Designing an antibody Fv against a fibronectin type-III domain-containing protein

The target, a fibronectin type-III domain-containing protein from Flavobacteriaceae (possibly a single domain of it): MKRWILCLSLLCFSCDDITEVEDISEETLVVLAPVNDAVVITNNLTFTWEGVEAAETYHLQIATPNFASAVQIVKDTTLNTTSFATTLNNNSYQWRVRAEKSGYHTTYTTQNFRVEE

The starting antibody Fv: VH: DVQLQESGPSLVKPSQTLSLTCSVTGDSVTNNQWSWIRKFPGNRLEYMGFVNQDGSTIYNPSLKSRISITRDTSKNQYYLDLNSVTTEDTATYYCANTLYGYWGQGTLVTVSA VL: DIVLTQSPATLSVTPGNSVSLSCRASQSVEVLLHWYQQKSHESPRLLIKYASRRESGIPSRFSGSGSGTDFTLSINSVETEDFGMYFCQQMLYQPETFGGGTKLEIK

Predicted starting complex, target first:
């Protein structure tokens, strides 16, 4: 009786259906460049950050002039890597990135920068 | 493990187009940035350009409109086309991702009549 | 373009001694600088990323330091397998650029 109940549980809706996902929400994403208040001297620049060990993806956004009063969200992309290069017009910007895994995410790490080619 | 391998001709005549292929294994060609870098005689390295995750490209201005970098997601390959070559384009060509230190073994291309 | 000036161009050393290789950038590249080793007939091998982060599998005798414009690669107690070319590379500004290299050779 006890053995059949356990086998039935395993065959139908066993405890093996429970998957634990690592919660990364308390991890901090560290950005590398451009740093806060950077003045970038070319229109072609690379956004780089340190990886979060358990992360599956990173969500990168770039706004002008900033997210709170955005005239435009110029980039909004999900990446498997810790770097993204793009071309931007001369302007003031804010960029932010967070790590993501299975519905969990870090807070955004956000930087101001300006492009002056 | 990510591995990159260059293939293509070792000899190209002046004024022709140099065409190289990079075969990528261990990652999808859409999941990363993929670049072409060349090493001239005398050990000078030049970053030629790359294709982004979204398929956009950024090229070294020194190559102007001569360069094209493309990819084929079904073959998991990306390509270099360099038009109107001269003997000054003689170099060892690498496919690479320099952020993660992925490099092919390099292929020497000689531009000679 | 950002110019990276490596010095010395050639460094002769007896195995067991320590050395420092210099890379100087024409403008600040923050910490976005990598160090590579390249031996004859081999592809470049990433040693140090982001100025100071030793890549997995690289011996602890290799270390990097610096930020902004002045960067140093240090090799403690050089071994015979360390002889070859060393390059720095910046990746903050496009196009990415490389230093001219330092050849490390046996004295």

The site spans several target strands and neighboring loops. The heavy chain covers target Leu79 to Thr86, while the light chain meets residues between target Leu32 and Glu50. Binder residues are labelled heavy or light, and numbering runs sequentially along each chain. Nothing here is measured in a laboratory: structures and binding effects alike are computed predictions.

How would you describe the impact of heavy Q33M with light M91Q on binding?

Prediction: Positive, most likely. Heavy Gln33 only grazes target Ser83, Phe84 and Ala85, whereas methionine settles against the nonpolar Phe84 and Ala85. Light Gln91 adds a hydrogen bond from its backbone to target Thr46. Either mutation could be responsible, and both carry forward.

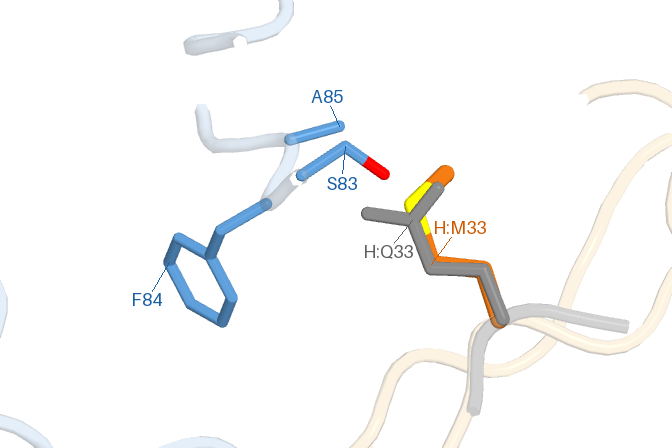
Heavy Q33M beside target Ser83, Phe84 and Ala85, with the old side chain gray, the new one orange and target residues blue. Throughout, dashed lines are the polar contacts of just the one model drawn; the text follows the consensus of the predictions, so the two can differ.

Would heavy N52Q make the binder better?

Prediction: Probably, yes. Both amides hydrogen-bond to the backbone of target Ala85 and touch target Phe84, but glutamine, one carbon longer, also packs against Ala85. The extra reach may seat this heavy CDR2 residue more snugly along the strand. The mutation is kept.

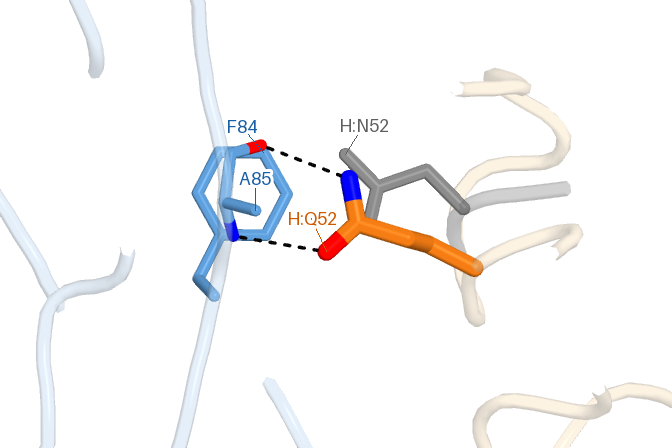
Heavy N52Q beside target Phe84 and Ala85.

Up, down, or flat: how does heavy I58L with light L92K affect binding?

Prediction: Down. Heavy residue 58 shifts from target Ala85 to Asn44 and Thr86. Light Lys92 preserves the backbone pairing with target Thr46 but introduces a charge. Elsewhere, heavy Leu99 loses its packing against target Thr81 and Ser83, which may contribute. Neither mutation is kept.

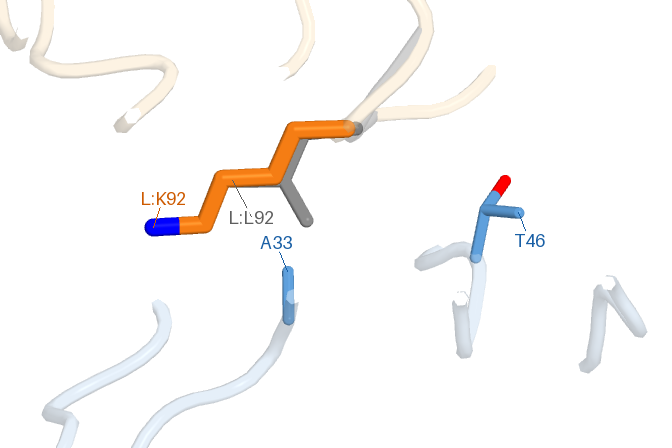
Light L92K beside target Ala33 and Thr46.

What impact does light Q94A have on binding?

Prediction: Negligible, most likely. Alanine gives up glutamine's hydrogen bond to target Thr46 and its contact with target Ala85, yet still touches target Asn44 and pairs with its backbone. The main chain seems to do the useful work here. The best design so far retains glutamine.

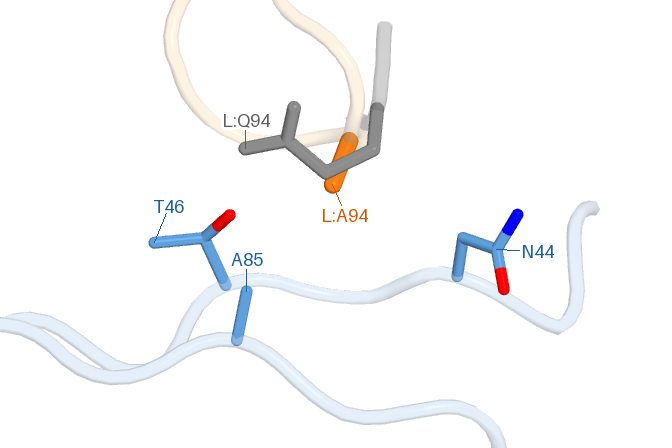
Light Q94A beside target Asn44, Thr46 and Ala85.

Would heavy N31S with heavy F50R improve the binder?

Prediction: Probably not; it looks far worse. Heavy Ser31 rests against target Asn80, which asparagine only brushed. Heavy Arg50, however, loses the packing that phenylalanine had against target Ala85. A charged group is plausibly a poor partner for that methyl side chain, though neither mutation is tested alone. Both are dropped.

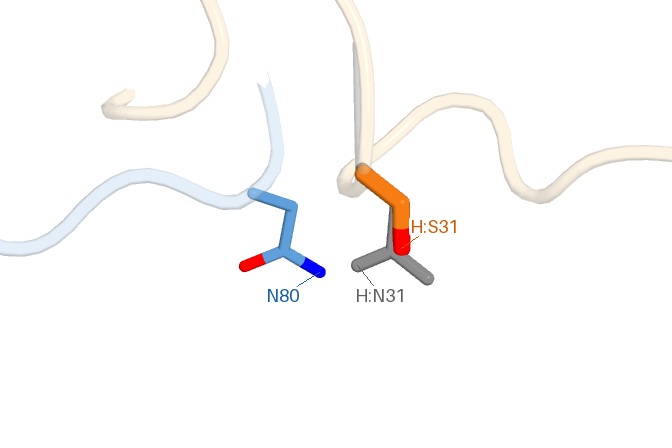
Heavy N31S beside target Asn80.

Does binding go up, go down, or stay flat with light E30Q and light Y93S?

Prediction: Up. Light Gln30 keeps the hydrogen bond to the backbone of target Val35, while its packing moves from target Pro34 and Val35 to Ala33. Light Ser93 trades tyrosine's broad contact with target Val40, Thr42 and Leu45 for packing and a hydrogen bond at Thr42. Removing a charge near nonpolar residues could help, as could pairing small hydroxyl side chains. Both mutations carry forward.

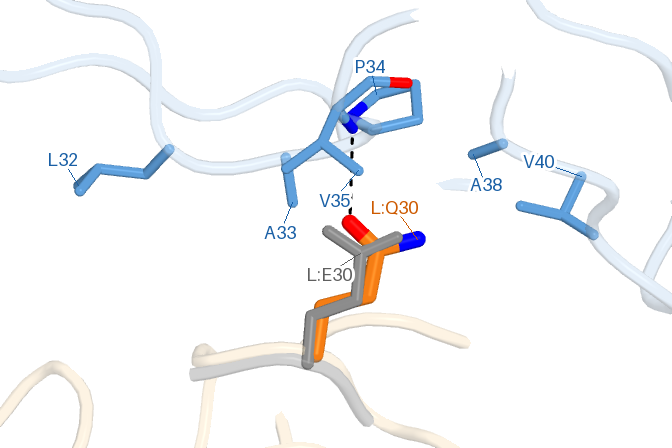
Light E30Q beside target Ala33, Pro34, Val35 and their neighbors.

How would you describe the effect of heavy D54L with light Q94R?

Prediction: Strongly negative, most likely. Beforehand, heavy Asp54 lies against target Phe84, and light Gln94 hydrogen-bonds to target Asn44 and Thr46. The variant cannot be placed reliably on the target, so contacts cannot explain the drop. It is set aside.

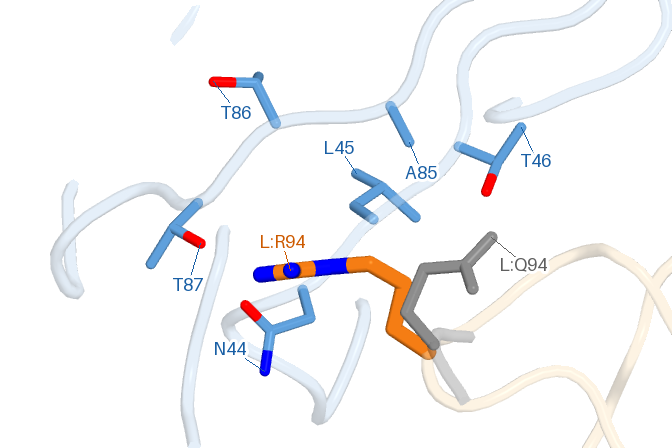
Light Q94R, laid onto the earlier design's pose, near target Asn44, Thr46 and Ala85.

Would heavy L99H with light L92V make the binder better?

Prediction: Probably not; it looks much worse. Heavy Leu99 rests on target Thr81 and Ser83, whereas histidine makes only glancing contact. The shorter light Val92 retains backbone pairing with target Thr46 but no longer reaches target Leu45. Lost packing at either site could matter, and both leucines stay.

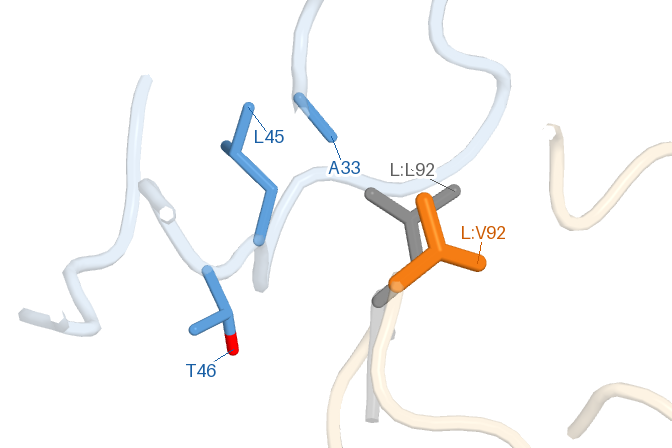
Light L92V beside target Ala33, Leu45 and Thr46.

Up, down, or flat: what do heavy L99E and light S93R do to binding?

Prediction: Sharply down. Heavy Glu99 replaces leucine's packing with a hydrogen bond to target Ser83. Light Arg93 still touches target Thr42 but loses serine's hydrogen bond. Neither new charge finds a salt bridge on the target, so the cost of shedding water may go unpaid. Both are discarded.

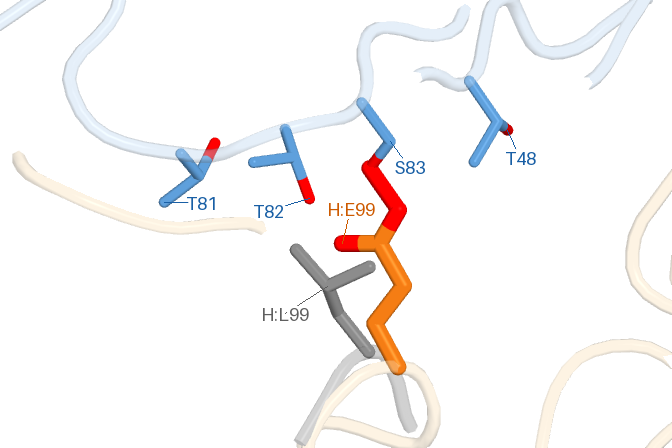
Heavy L99E beside target Thr48, Thr81, Thr82 and Ser83.

What is the impact of heavy I58F with light L32F?

Prediction: Very negative, most likely. Heavy Ile58 sits against target Ala85, and light Leu32 against target Ala33 and Thr48. Aromatic rings may be too bulky for these spots, but without a dependable model of the bound variant, that remains a guess. Neither is kept.

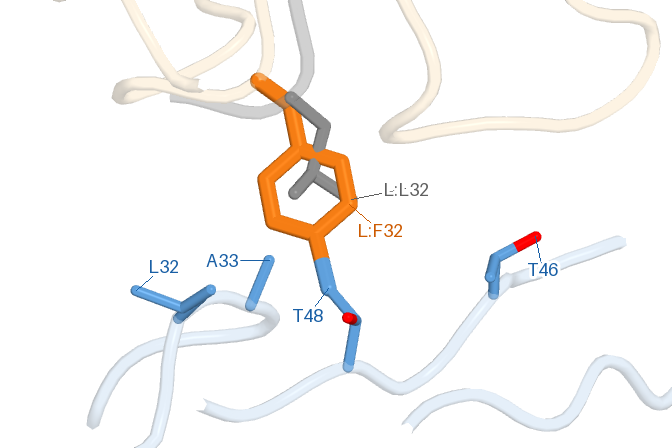
Light L32F beside target Leu32, Ala33, Thr46 and Thr48.

Would light L32Y with light L92M give a better binder?

Prediction: Probably not; it looks far worse. The original leucines cover target Ala33, Thr48 and Leu45, and no trustworthy binding arrangement emerges for their replacements. A ring at light position 32 is again a suspect, though again it has a companion mutation. The best design so far stands.

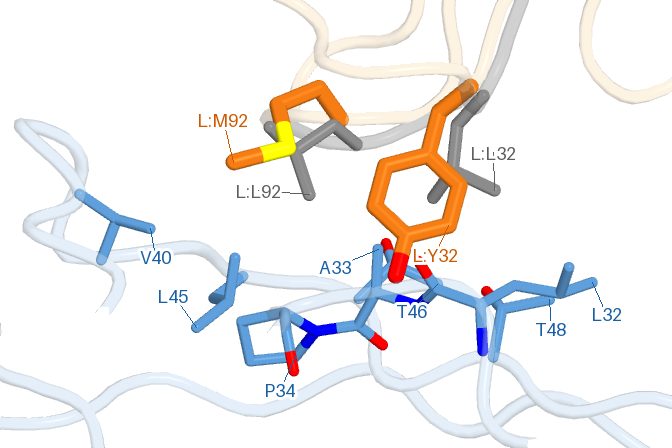
Light L32Y and L92M, laid onto the earlier design's pose, near target Ala33, Leu45, Thr46 and Thr48.

Up, down, or flat: how does heavy Q52N with light S93L affect binding?

Prediction: Down, by a lot. Heavy Asn52 keeps the hydrogen bond to target Ala85 but stops packing against it, undoing an earlier gain. Light Leu93 touches target Thr42 but has no hydroxyl to bond with it. Both losses may count, and the variant is dropped.

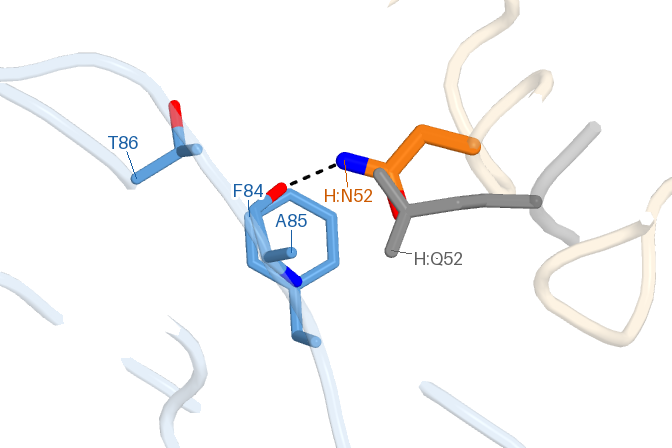
Heavy Q52N beside target Phe84, Ala85 and Thr86.

How would you describe the impact of heavy N32Q with light Y50L?

Prediction: Negative, most likely. Heavy Gln32 adds a hydrogen bond to the existing contact with target Thr81, but its neighbors lose theirs to target Asn80. Light Leu50 reaches only target Leu32, where tyrosine also covered target Thr48. These losses appear to outweigh the new bond, and neither mutation stays.

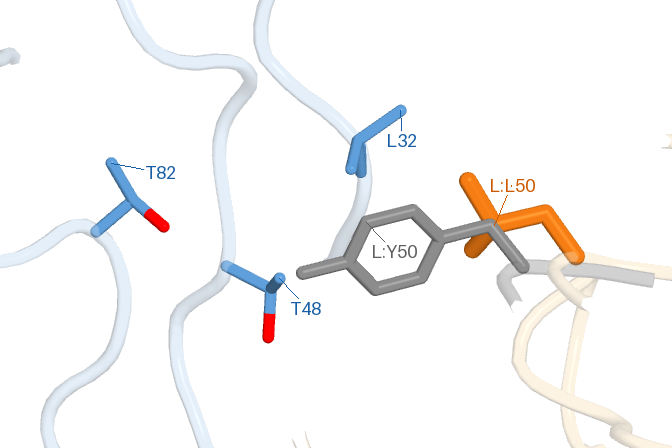
Light Y50L beside target Leu32, Thr48 and Thr82.

Would heavy M33E with heavy I58L improve the binder?

Prediction: Probably, yes. By now heavy Met33 has no consistent target contact, and glutamate merely skims target Ser83. Heavy Leu58 rests against target Ala85, as isoleucine did. The contacts do not explain the gain. Heavy I58L also appeared in a losing pair, so its own contribution is uncertain. Both mutations carry forward.

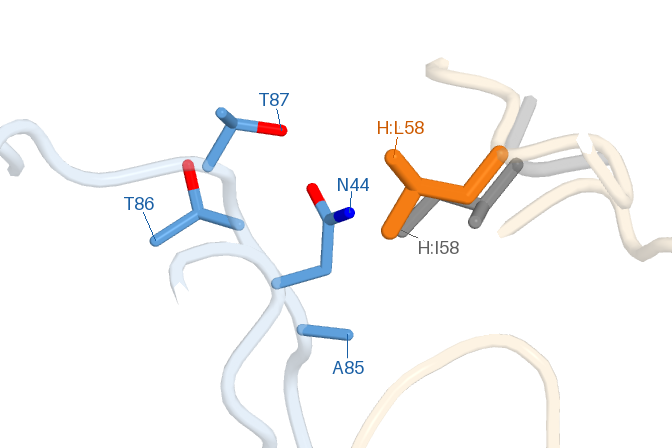
Heavy I58L beside target Asn44, Ala85, Thr86 and Thr87.

Does heavy Q52F send binding up or down, or leave it flat?

Prediction: Steeply down. The ring contacts target Leu79 and Phe84 but gives up glutamine's packing and hydrogen bond at target Ala85. This lone mutation suggests that new hydrophobic contact cannot replace a well-placed amide against the strand's backbone. Glutamine stays.

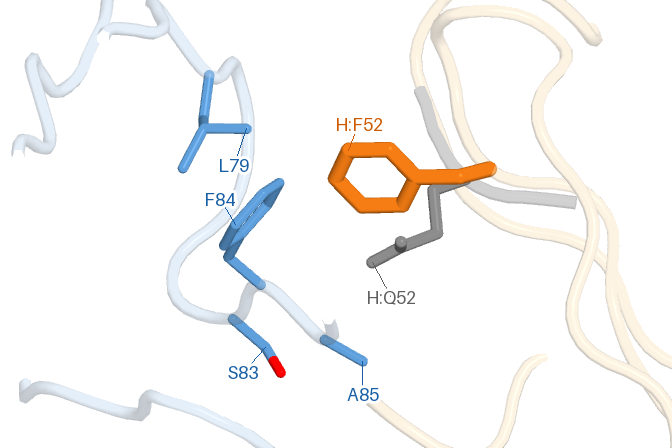
Heavy Q52F beside target Leu79, Ser83, Phe84 and Ala85.

What effect do heavy Q52M and light Y50T have on binding?

Prediction: Strongly negative, most likely. Heavy Met52 touches target Ala85 but loses the hydrogen bond and the contact with target Phe84. Light Thr50 keeps target Leu32 and lets go of target Thr48. Both changes echo earlier losses, though their shares cannot be separated. Neither is kept.

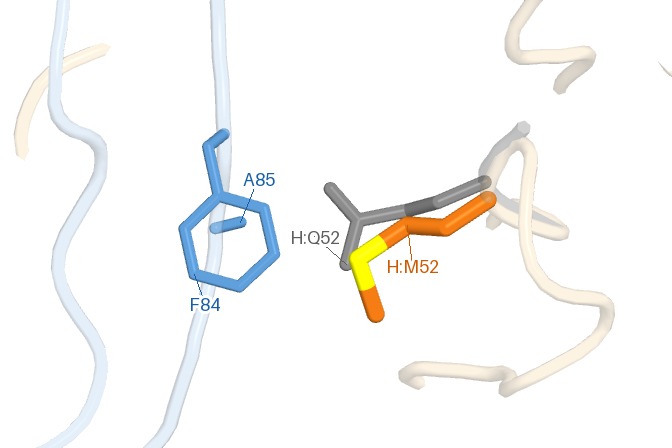
Heavy Q52M beside target Phe84 and Ala85.

The best design overall carries heavy Q33E, N52Q and I58L with light E30Q, M91Q and Y93S. It is predicted to be far better than the start, and its interface is modelled with confidence.

Its sequence: VH: DVQLQESGPSLVKPSQTLSLTCSVTGDSVTNNEWSWIRKFPGNRLEYMGFVQQDGSTLYNPSLKSRISITRDTSKNQYYLDLNSVTTEDTATYYCANTLYGYWGQGTLVTVSA VL: DIVLTQSPATLSVTPGNSVSLSCRASQSVQVLLHWYQQKSHESPRLLIKYASRRESGIPSRFSGSGSGTDFTLSINSVETEDFGMYFCQQQLSQPETFGGGTKLEIK

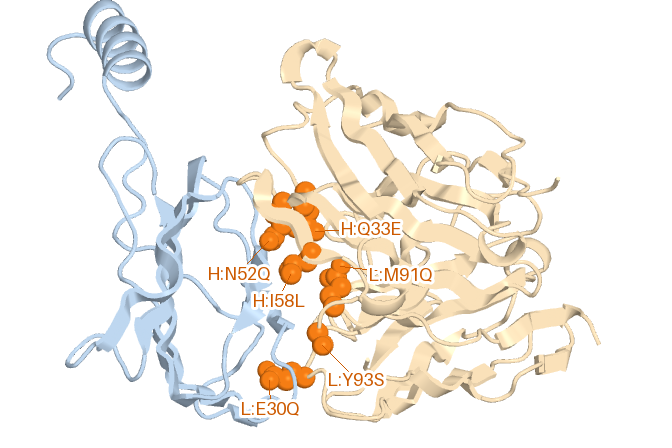
The final complex, with the target pale blue, the binder pale orange and side chains that differ from the start as orange spheres.

What does this target want from a binder? On the heavy chain, the predictions most clearly favor Gln52, an amide long enough to pack against target Phe84 and Ala85 while bonding to the strand's backbone. Paired mutations also point to nonpolar side chains: heavy Phe50 and leucine or isoleucine at heavy position 58 over target Ala85, and heavy Leu99 against target Thr81 and Ser83.

On the light chain, the predictions favor Leu32 and Tyr50 around target Thr48, with neutral hydrogen-bonding Gln30 and Ser93 facing target Val35 and Thr42. Light Leu92 and Gln94 pair backbones with target Thr46 and Asn44, and alanine serves about as well at light position 94. Light Arg53 forms a salt bridge with target Glu50, though its importance is untested.

The predictions argue against removing the amide at heavy position 52. More tentatively, since the evidence comes from pairs, they discourage charges at heavy positions 50 and 99, rings at light position 32, smaller side chains at light position 50, replacing light Leu92, and bulky side chains at light position 93.